# Minibinder substitutions against a Roseimicrobium HPt domain

The target is an HPt domain-containing protein from Roseimicrobium, and the sequence used here may be a single domain of it.

Target sequence: MSATQPAVVDEDQFLQCLTGETEIDQDLLLLSMTQCEEALAAMSQALHSGNDAAWLQATHRARGFCGTMGFARAAHLWNIAEFEAKTPEARSESMAVIRNTVEELRAELRARGYEIPDTCISPS

Starting 93-residue binder: QLSKEELAEKLLELAEEFLENYEDDEDGDDYVEEFMDKVFEAIEEDYDDANDDEIEELESMYESFKSMSDEEKPYYALLFIASLNQFIKALRQ

Here is the predicted structure of the unmutated complex.
């Protein structure tokens, strides 16, 4: 990791996505966290099945929406997972780092007053 | 015809209504498409800059949304809302 890591949240980009109504923003952020968790699940499945195309699809989508939402650290790490993690070992390591970053994001959103569950993915 | 501020307020109301009522279930995809249709109807009726880069971005997302798998559609709904909020803020400047 470089000495200059992005903040967990890019404040200006993050606030641009919000309406200012806490309950509405709560629902948007819960959906966002759900999508982060879905992306990690898709990456895990792709890694264990050896499906390179599925890995790239999941990392590409997560990088994109995190960048848009202002989840700057997560977007940075998903960028590394998309373009730099080429071996199963590198991919497994990138997933572990991204999991920790998603937990940092959960804590950050909770610190801002949003109610984010420990697990946002619903059982199918 | 609506001013830019009035259009921004109308679009914000659409986004707020969508977020209040959106459910991530089988009916949600139809609701997202209906929301996007209402946004473009409002823009088409009241906004004259056909070459606005942000509108072109929103249009691209909507066309992509129509072609996405059900698993991908929540990602595109998030991207659309984020981009719409940026457009709304640009109208108010």
């Amino acid at each position: 990791m470089s000495a200059t890591q992005p903040a967990v949240v890019d404040e200006d980009q993050f606030l641009q996505c919000l309406t200012g109504e806490t309950e509405i923003d709560q629902d948007l952020l819960l959906l966002s966290m759900t999508q982060c968790e879905e992306a990690l699940a898709a990456m895990s499945q792709a890694l264990h099945s050896g499906n390179d195309a599925a890995w790239l699809q999941a990392t590409h989508r997560a990088r994109g929406f995190c960048g848009t939402m202002g989840f700057a650290r997560a977007a940075h790490l998903w960028n590394i997972a998309e373009f730099e993690a080429k071996t199963p070992e590198a991919r497994s390591e990138s997933m572990a780092v991204i999991r920790n970053t998603v937990e940092e994001l959960r804590a950050e959103l909770r610190a801002r007053g949003y109610e984010i569950p420990d697990t946002c993915i619903s059982p199918s | 015809q609506l001013s830019k501020e009035e259009l921004a307020e109308k679009l914000l109301e659409l986004a707020e209504e969508f977020l209040e009522n959106y459910e991530d279930d089988e009916d949600g995809d139809d609701y997202v498409e209906e929301f996007m249709d209402k946004v473009f109807e409002a823009i088409e009726e009241d906004y004259d800059d056909a070459n606005d880069d942000e509108i072109e971005e929103l249009e691209s997302m909507y066309e992509s949304f129509k072609s996405m798998s059900d698993e991908e559609k929540p990602y595109y709904a998030l991207l659309f809302i984020a981009s719409l909020n940026q457009f709304i803020k640009a109208l108010r400047q």

The site was mostly helical, running from target Leu15 through a short loop to the helix bearing Leu28, Leu31 and Gln35, and taking in Arg61, Phe65 and Thr68. The binder met it with helices 1 and 4. All structures and outcomes here were computed, and none was measured. A script chose the substitutions, and each mutant was built on and compared with the current lead, initially the starting design.

## Helices 1 and 4 around target Leu28

L19K+Q86N was evaluated for its effect on binding, and the prediction was unfavorable. Binder Leu19 had rested on target Leu28, and binder Gln86 on target Gln16. The mutant could not be placed reliably on the target. A charged lysine may have suited the leucine surface poorly, but the two substitutions were not separated.

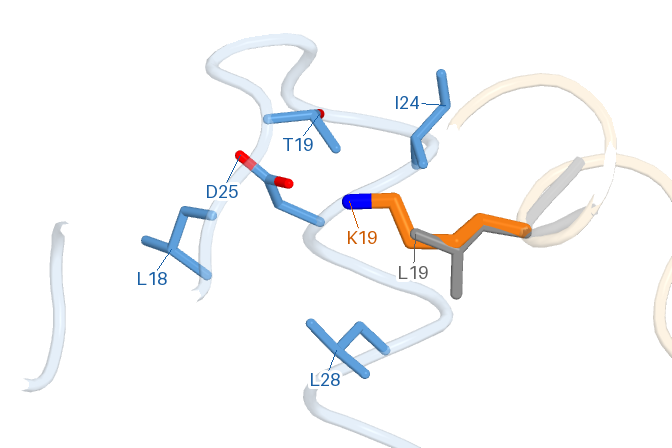
L19K, with the mutant laid onto the earlier design's pose near target Ile24 and Leu28; the old side chain is gray, the new one orange and target residues blue. The close-ups each come from a single predicted structure, whose polar contacts are dashed; a bond that most other predictions lack is treated as absent in the text.

Grafting L78I onto the current lead greatly improved its predicted grip. In helix 4, Leu78 had touched target Leu28, Leu31 and Gln35. Ile78 kept these and also reached Ser32, Phe65 and Met69. The two side chains are the same size, so the gain probably came from shape, with isoleucine's earlier branch fitting this largely hydrophobic patch better. L78I was carried forward.

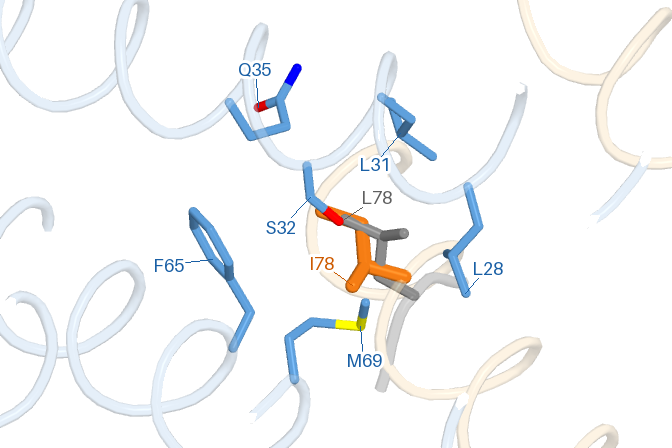
L78I among target Leu28, Leu31, Ser32, Gln35, Phe65 and Met69.

Incorporating L19S+N85Y was predicted to reduce affinity sharply. In the current lead, binder Leu19 lay against target Asp27, while binder Asn85 hydrogen-bonded to the backbone of target Cys17 and touched Thr19. No dependable binding geometry emerged for the mutant. Serine may have left a gap, or tyrosine may have crowded the target loop.

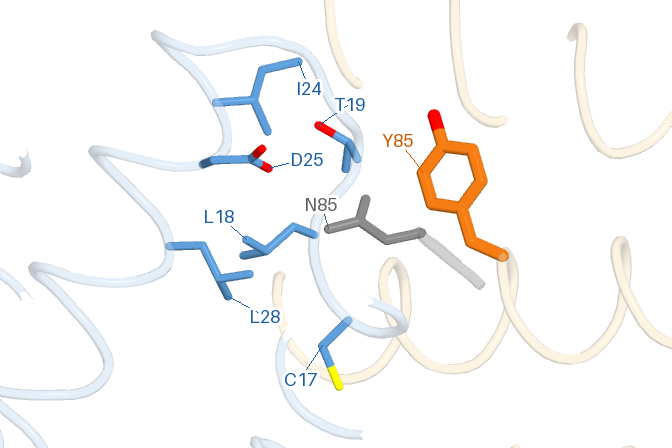
N85Y beside target Cys17, Leu18, Thr19 and Ile24.

The modelled effect of E16R+E23L on target engagement was an improvement. In helix 1, Glu16 had sat against target Glu23 and Ile24. Arg16 kept the Ile24 contact and turned the meeting of like charges into a salt bridge. The binder's own Glu23 had lacked a lasting partner, whereas Leu23 reached target Asp27, Leu30 and Leu31. Either change could have helped, and both were kept, although binder Glu72 lost its salt bridge to target Arg61.

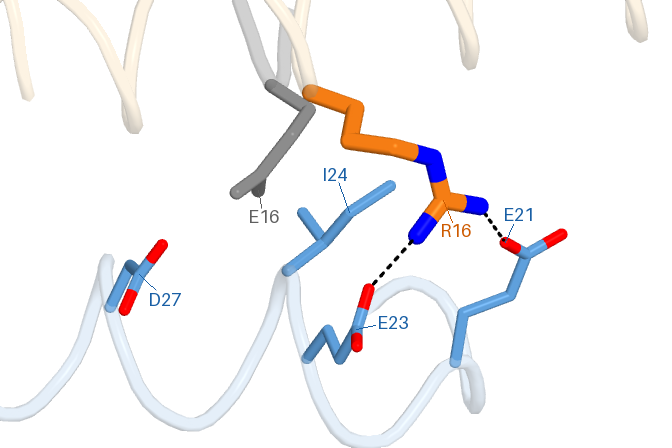
E16R near target Glu21, Glu23, Ile24 and Asp27.

Following E20I+E72D+P74V+I78A, the complex was predicted to be far less stable, and its arrangement was uncertain. In the current lead, Glu20 lay near the like-charged target Glu23, Glu72 met Arg61, and Pro74 grazed Gln35. Ile78 sat against target Leu28, Leu31 and Phe65. Cutting it back to alanine was a plausible cause, though the other substitutions may have contributed.

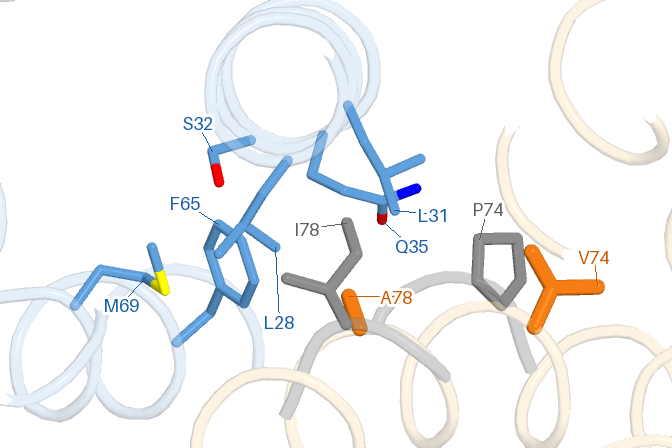
I78A and P74V near target Leu28, Leu31, Gln35 and Phe65.

The I81M+N85Y mutant appeared, in the prediction, to bind much less strongly than the current lead. Binder Met81 touched target Leu28 as Ile81 had. Tyr85 traded the hydrogen bond to the Cys17 backbone for one to the Ile24 backbone and spread across target Cys17, Leu18, Thr19, Ile24 and Leu28. Meanwhile binder Leu12 lost target Thr19. Both mutants containing Tyr85 fared badly, suggesting that the ring was too bulky here despite its extra contacts.

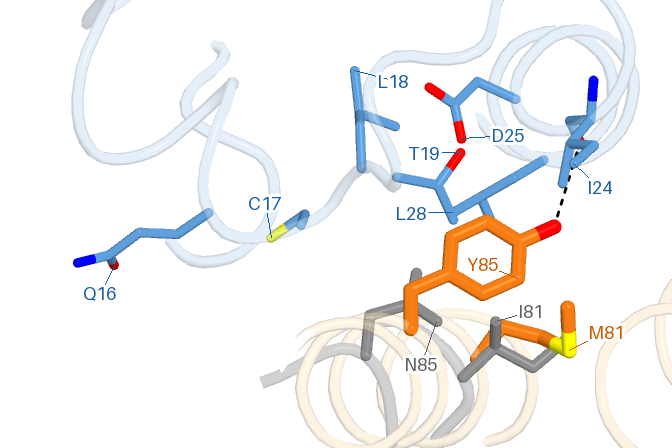
N85Y and I81M near target Cys17, Leu18, Thr19, Ile24 and Leu28.

## The flanks of the hydrophobic patch

P74N+Y75F was assessed next, and the computed call on binding was unfavorable. At the start of helix 4, Asn74 skimmed target Gln35 as proline had, and Phe75 kept tyrosine's contacts with target Gln35, Arg61 and Phe65. The contacts did not explain the decline. Losing proline's rigidity or tyrosine's hydroxyl might have mattered.

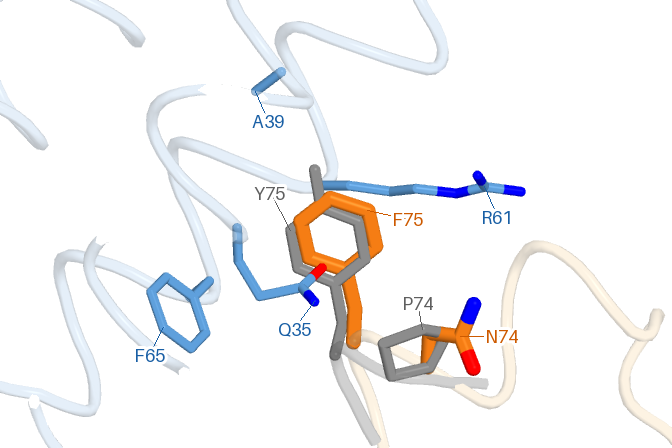
Y75F and P74N near target Gln35, Arg61 and Phe65.

Adding L23I+Q86R to the current lead tightened its predicted hold on the target. Binder Ile23 met target Asp27, Leu30 and Leu31 just as leucine had, and Arg86 took over from glutamine against target Gln16. With the partners unchanged, the reason was unclear, though extra positive charge may have suited this acidic target. Both substitutions were carried forward.

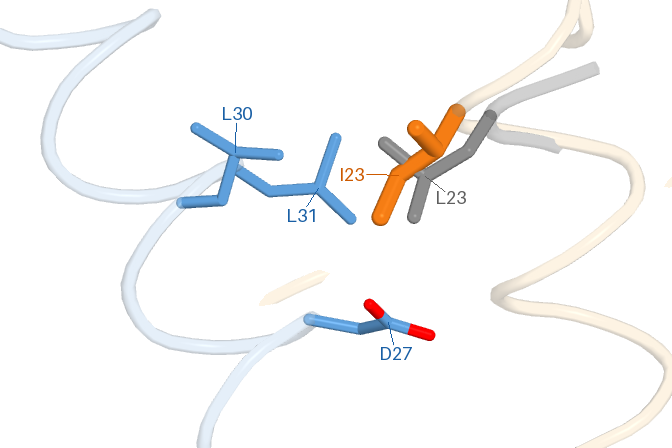
L23I beside target Asp27, Leu30 and Leu31.

Introducing A77L was predicted to boost affinity. Neither alanine nor leucine at this helix 4 position made lasting contact with the target. Elsewhere, binder Ile78 and Leu79 lost target Met69, and binder Lys89 gave up its hydrogen bond to the Leu15 backbone while gaining contact with Gln16. The benefit was presumably indirect, perhaps from better packing within the binder. A77L joined the current lead.

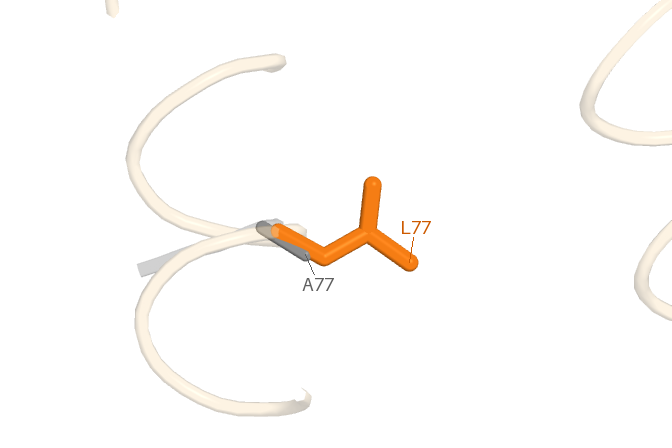
A77L, with no target residue close enough to be drawn.

The computed effect of L12F+P74R was a large drop in target engagement. In helix 1, Phe12 kept leucine's contacts with target Thr19, Glu21 and Ile24, while in helix 4, Arg74 only brushed target Gln35 and Glu38. Binder Arg16 lost target Ile24, although Lys89 gained contacts at the Leu15 backbone and Thr19. The larger ring may have displaced Arg16, or removing proline may have unsettled helix 4.

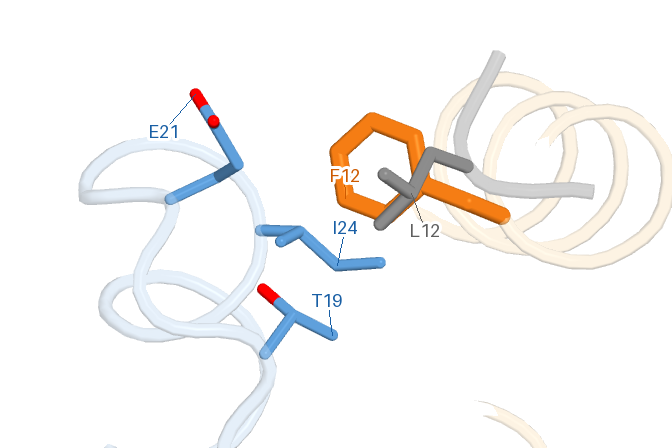
L12F beside target Thr19, Glu21 and Ile24.

After L12A, the modelled complex was about equally stable. Binder Ala12 gave up target Thr19 and only grazed Glu21 and Ile24, while binder Lys89 exchanged its contact with target Gln16 for a hydrogen bond to the Leu15 backbone. Leucine's contacts here apparently contributed little. The current lead stayed as it was, with Leu12.

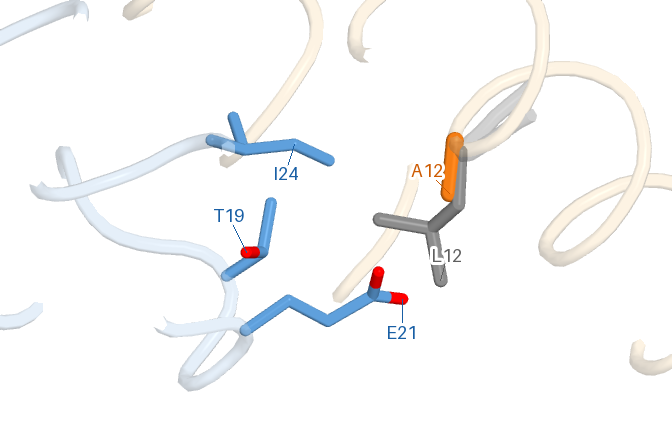
L12A beside target Thr19, Glu21 and Ile24.

The prediction suggested that L19Q+E72L+Y75L+L79A bound far less strongly than the current lead. Binder Gln19 hydrogen-bonded to target Asp27 but lost leucine's contact with Ile24. Leu72 stayed against target Arg61 without a complementary charge, and Leu75 kept tyrosine's partners. Ala79 no longer reached target Phe65 or Thr68. Binder Ile78 also lost Phe65 while gaining Met69, and binder Tyr22 lost Leu31. Thinner hydrophobic coverage probably outweighed the new polar contacts, though no single substitution could be blamed.

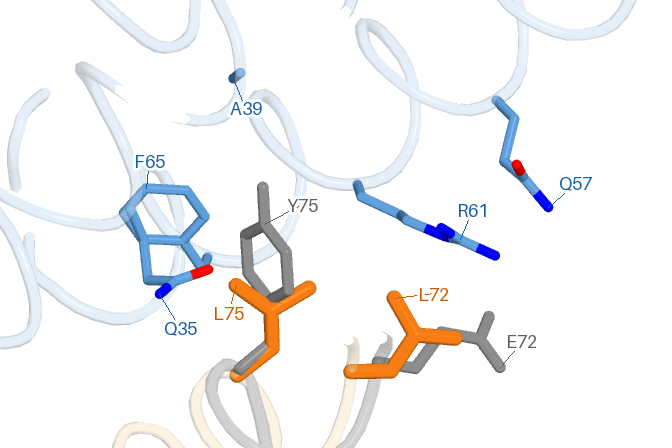
Y75L and E72L near target Gln35, Arg61 and Phe65.

## The target loop and the Phe65 face

D25G+F40V+N85A+K89N was evaluated for binding, and the predicted verdict was favorable. Binder positions 25, in a loop, and 40, in helix 2, had no persistent target contact before or after. Ala85 lost asparagine's hydrogen bond to the Cys17 backbone but nestled against target Cys17, Leu18 and Thr19. Asn89 kept lysine's hydrogen bond to the Leu18 backbone and released Gln16. Binder Arg92 gained a hydrogen bond to the Thr19 backbone, and Ile78 regained Met69. Smaller side chains may have let helix 4 settle closer to the target loop. The substitutions were carried forward as a group, with none isolated.

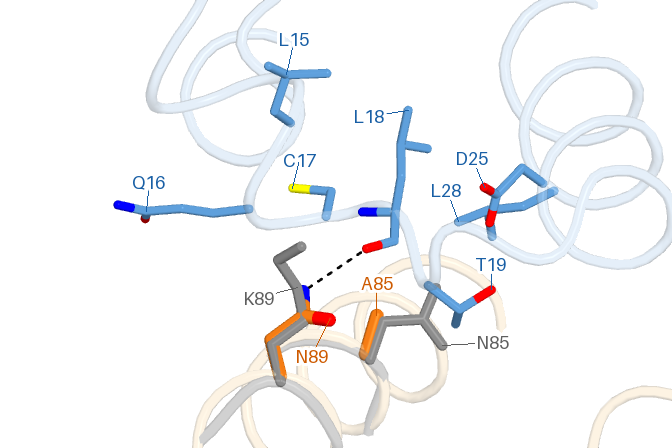
N85A and K89N near target Gln16, Cys17, Leu18 and Thr19.

Grafting I23L+Y75D onto the current lead left its predicted grip about the same. Binder Leu23 added target Leu31 to isoleucine's contact with Asp27. Asp75 still touched target Gln35 and Phe65 and formed a salt bridge with Arg61, while binder Pro74 lost Gln35. The charge pair may have compensated for the missing ring. Neither substitution was kept.

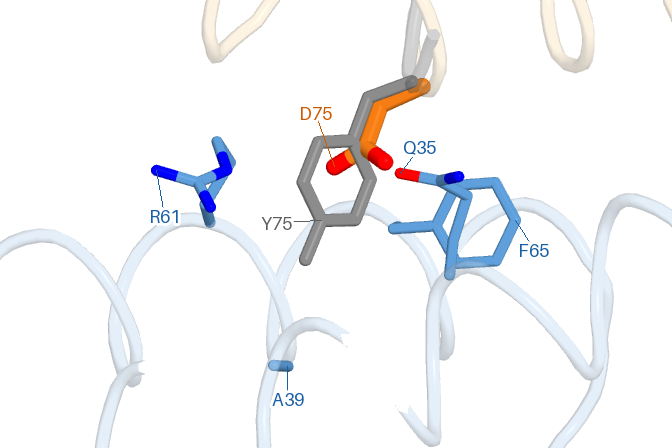
Y75D near target Gln35, Arg61 and Phe65.

Incorporating Y22L+I81E+N89D+R92Y was expected from the modelling to reduce affinity greatly. Binder Tyr22 had covered target Leu31, Ile81 had covered Leu28, and Asn89 and Arg92 had hydrogen-bonded to the backbone at target Leu18 and Thr19. The mutant's placement was too uncertain to assign contacts. Glu81 would put a charge against a leucine, and Asp89 cannot donate a side-chain hydrogen bond, so several causes were plausible.

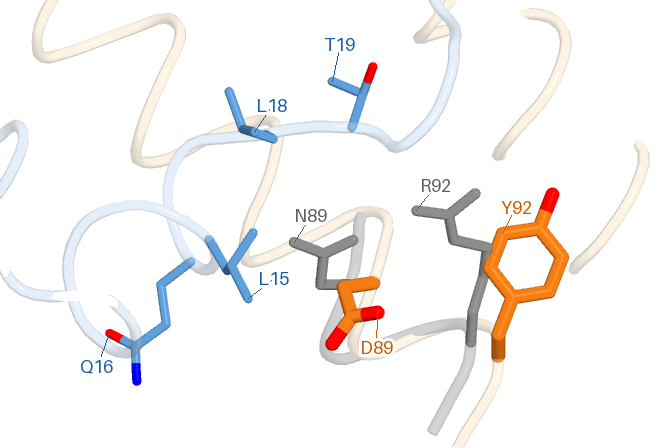
N89D and R92Y near target Leu15, Gln16, Leu18 and Thr19.

With E56V+Y75D, predicted target engagement was comparable to that of the current lead. Binder position 56, in helix 3, had no stable target partner with either side chain. Asp75 touched target Phe65 and this time hydrogen-bonded to Gln35, without tyrosine's contact with Arg61. Binder Glu72 also lost Arg61, and Pro74 lost Gln35. This result again suggested that position 75 did not need a ring. The current lead was retained.

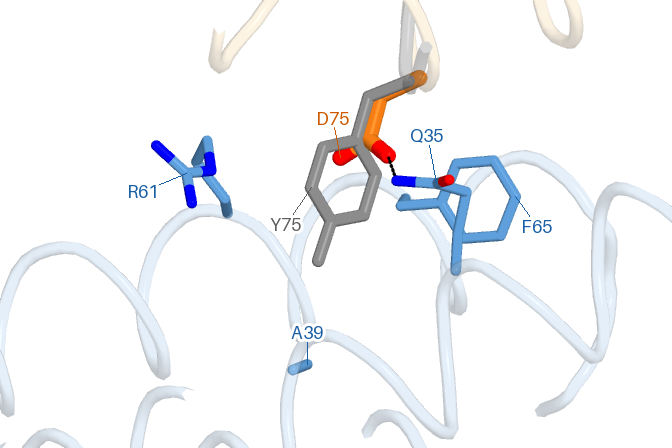
Y75D beside target Gln35, Arg61 and Phe65.

Following A15N+L79F, the complex was computed to be less stable. In helix 1, Asn15 rested on target Ile24, which alanine had only skimmed. In helix 4, Phe79 kept target Phe65 and Thr68 but exchanged Met69 for Gly64. Binder Ile78 lost target Leu28, and Ala85 lost Leu18. The larger side chains may have nudged helix 4 out of position, and neither was kept.

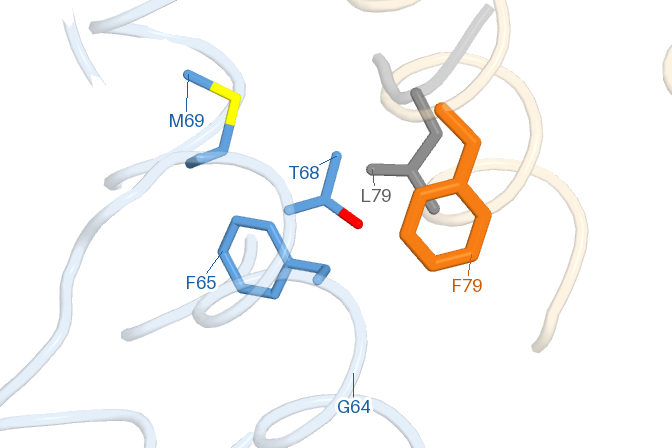
L79F beside target Gly64, Phe65, Thr68 and Met69.

## What the predictions favor at this site

The best design carried E16R+E23I+D25G+F40V+A77L+L78I+N85A+Q86R+K89N. It was predicted to bind far better than the starting design, with a confidently modelled interface.

Final binder: QLSKEELAEKLLELAREFLENYIDGEDGDDYVEEFMDKVVEAIEEDYDDANDDEIEELESMYESFKSMSDEEKPYYLILFIASLARFINALRQ

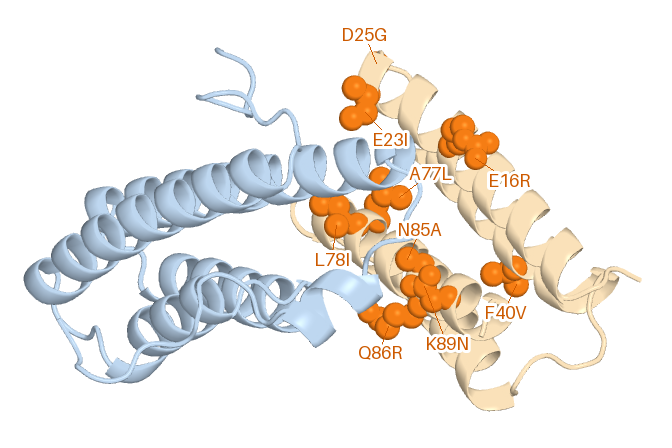
The whole final complex, with the target pale blue, the binder pale orange and side chains that differ from the start as orange spheres.

The predictions favored an aliphatic core on binder helix 4. The clearest evidence was for Ile78, which spanned target Leu28, Leu31, Phe65 and Met69, supported by Leu79 and Ile81. Leu77 helped without touching the target. Beside the target loop, the favored arrangement was a small Ala85, with Asn89 and Arg92 hydrogen-bonding to the backbone and Arg86 against Gln16.

On helix 1, the predictions favored Arg16 facing the target's glutamates (its salt bridge was with Glu21 in the final model), with Leu19, Tyr22 and an aliphatic residue at 23 covering target Ile24, Asp27 and Leu31. Position 12 tolerated alanine, and position 75 tolerated aspartate near target Arg61, where binder Glu72 supplied a salt bridge.

The changes to avoid were seen only in combinations, so each remains tentative: tyrosine at 85, polar residues at 19, alanine at 78 or 79, phenylalanine at 12 or 79, a charge at 81, and replacement of Pro74.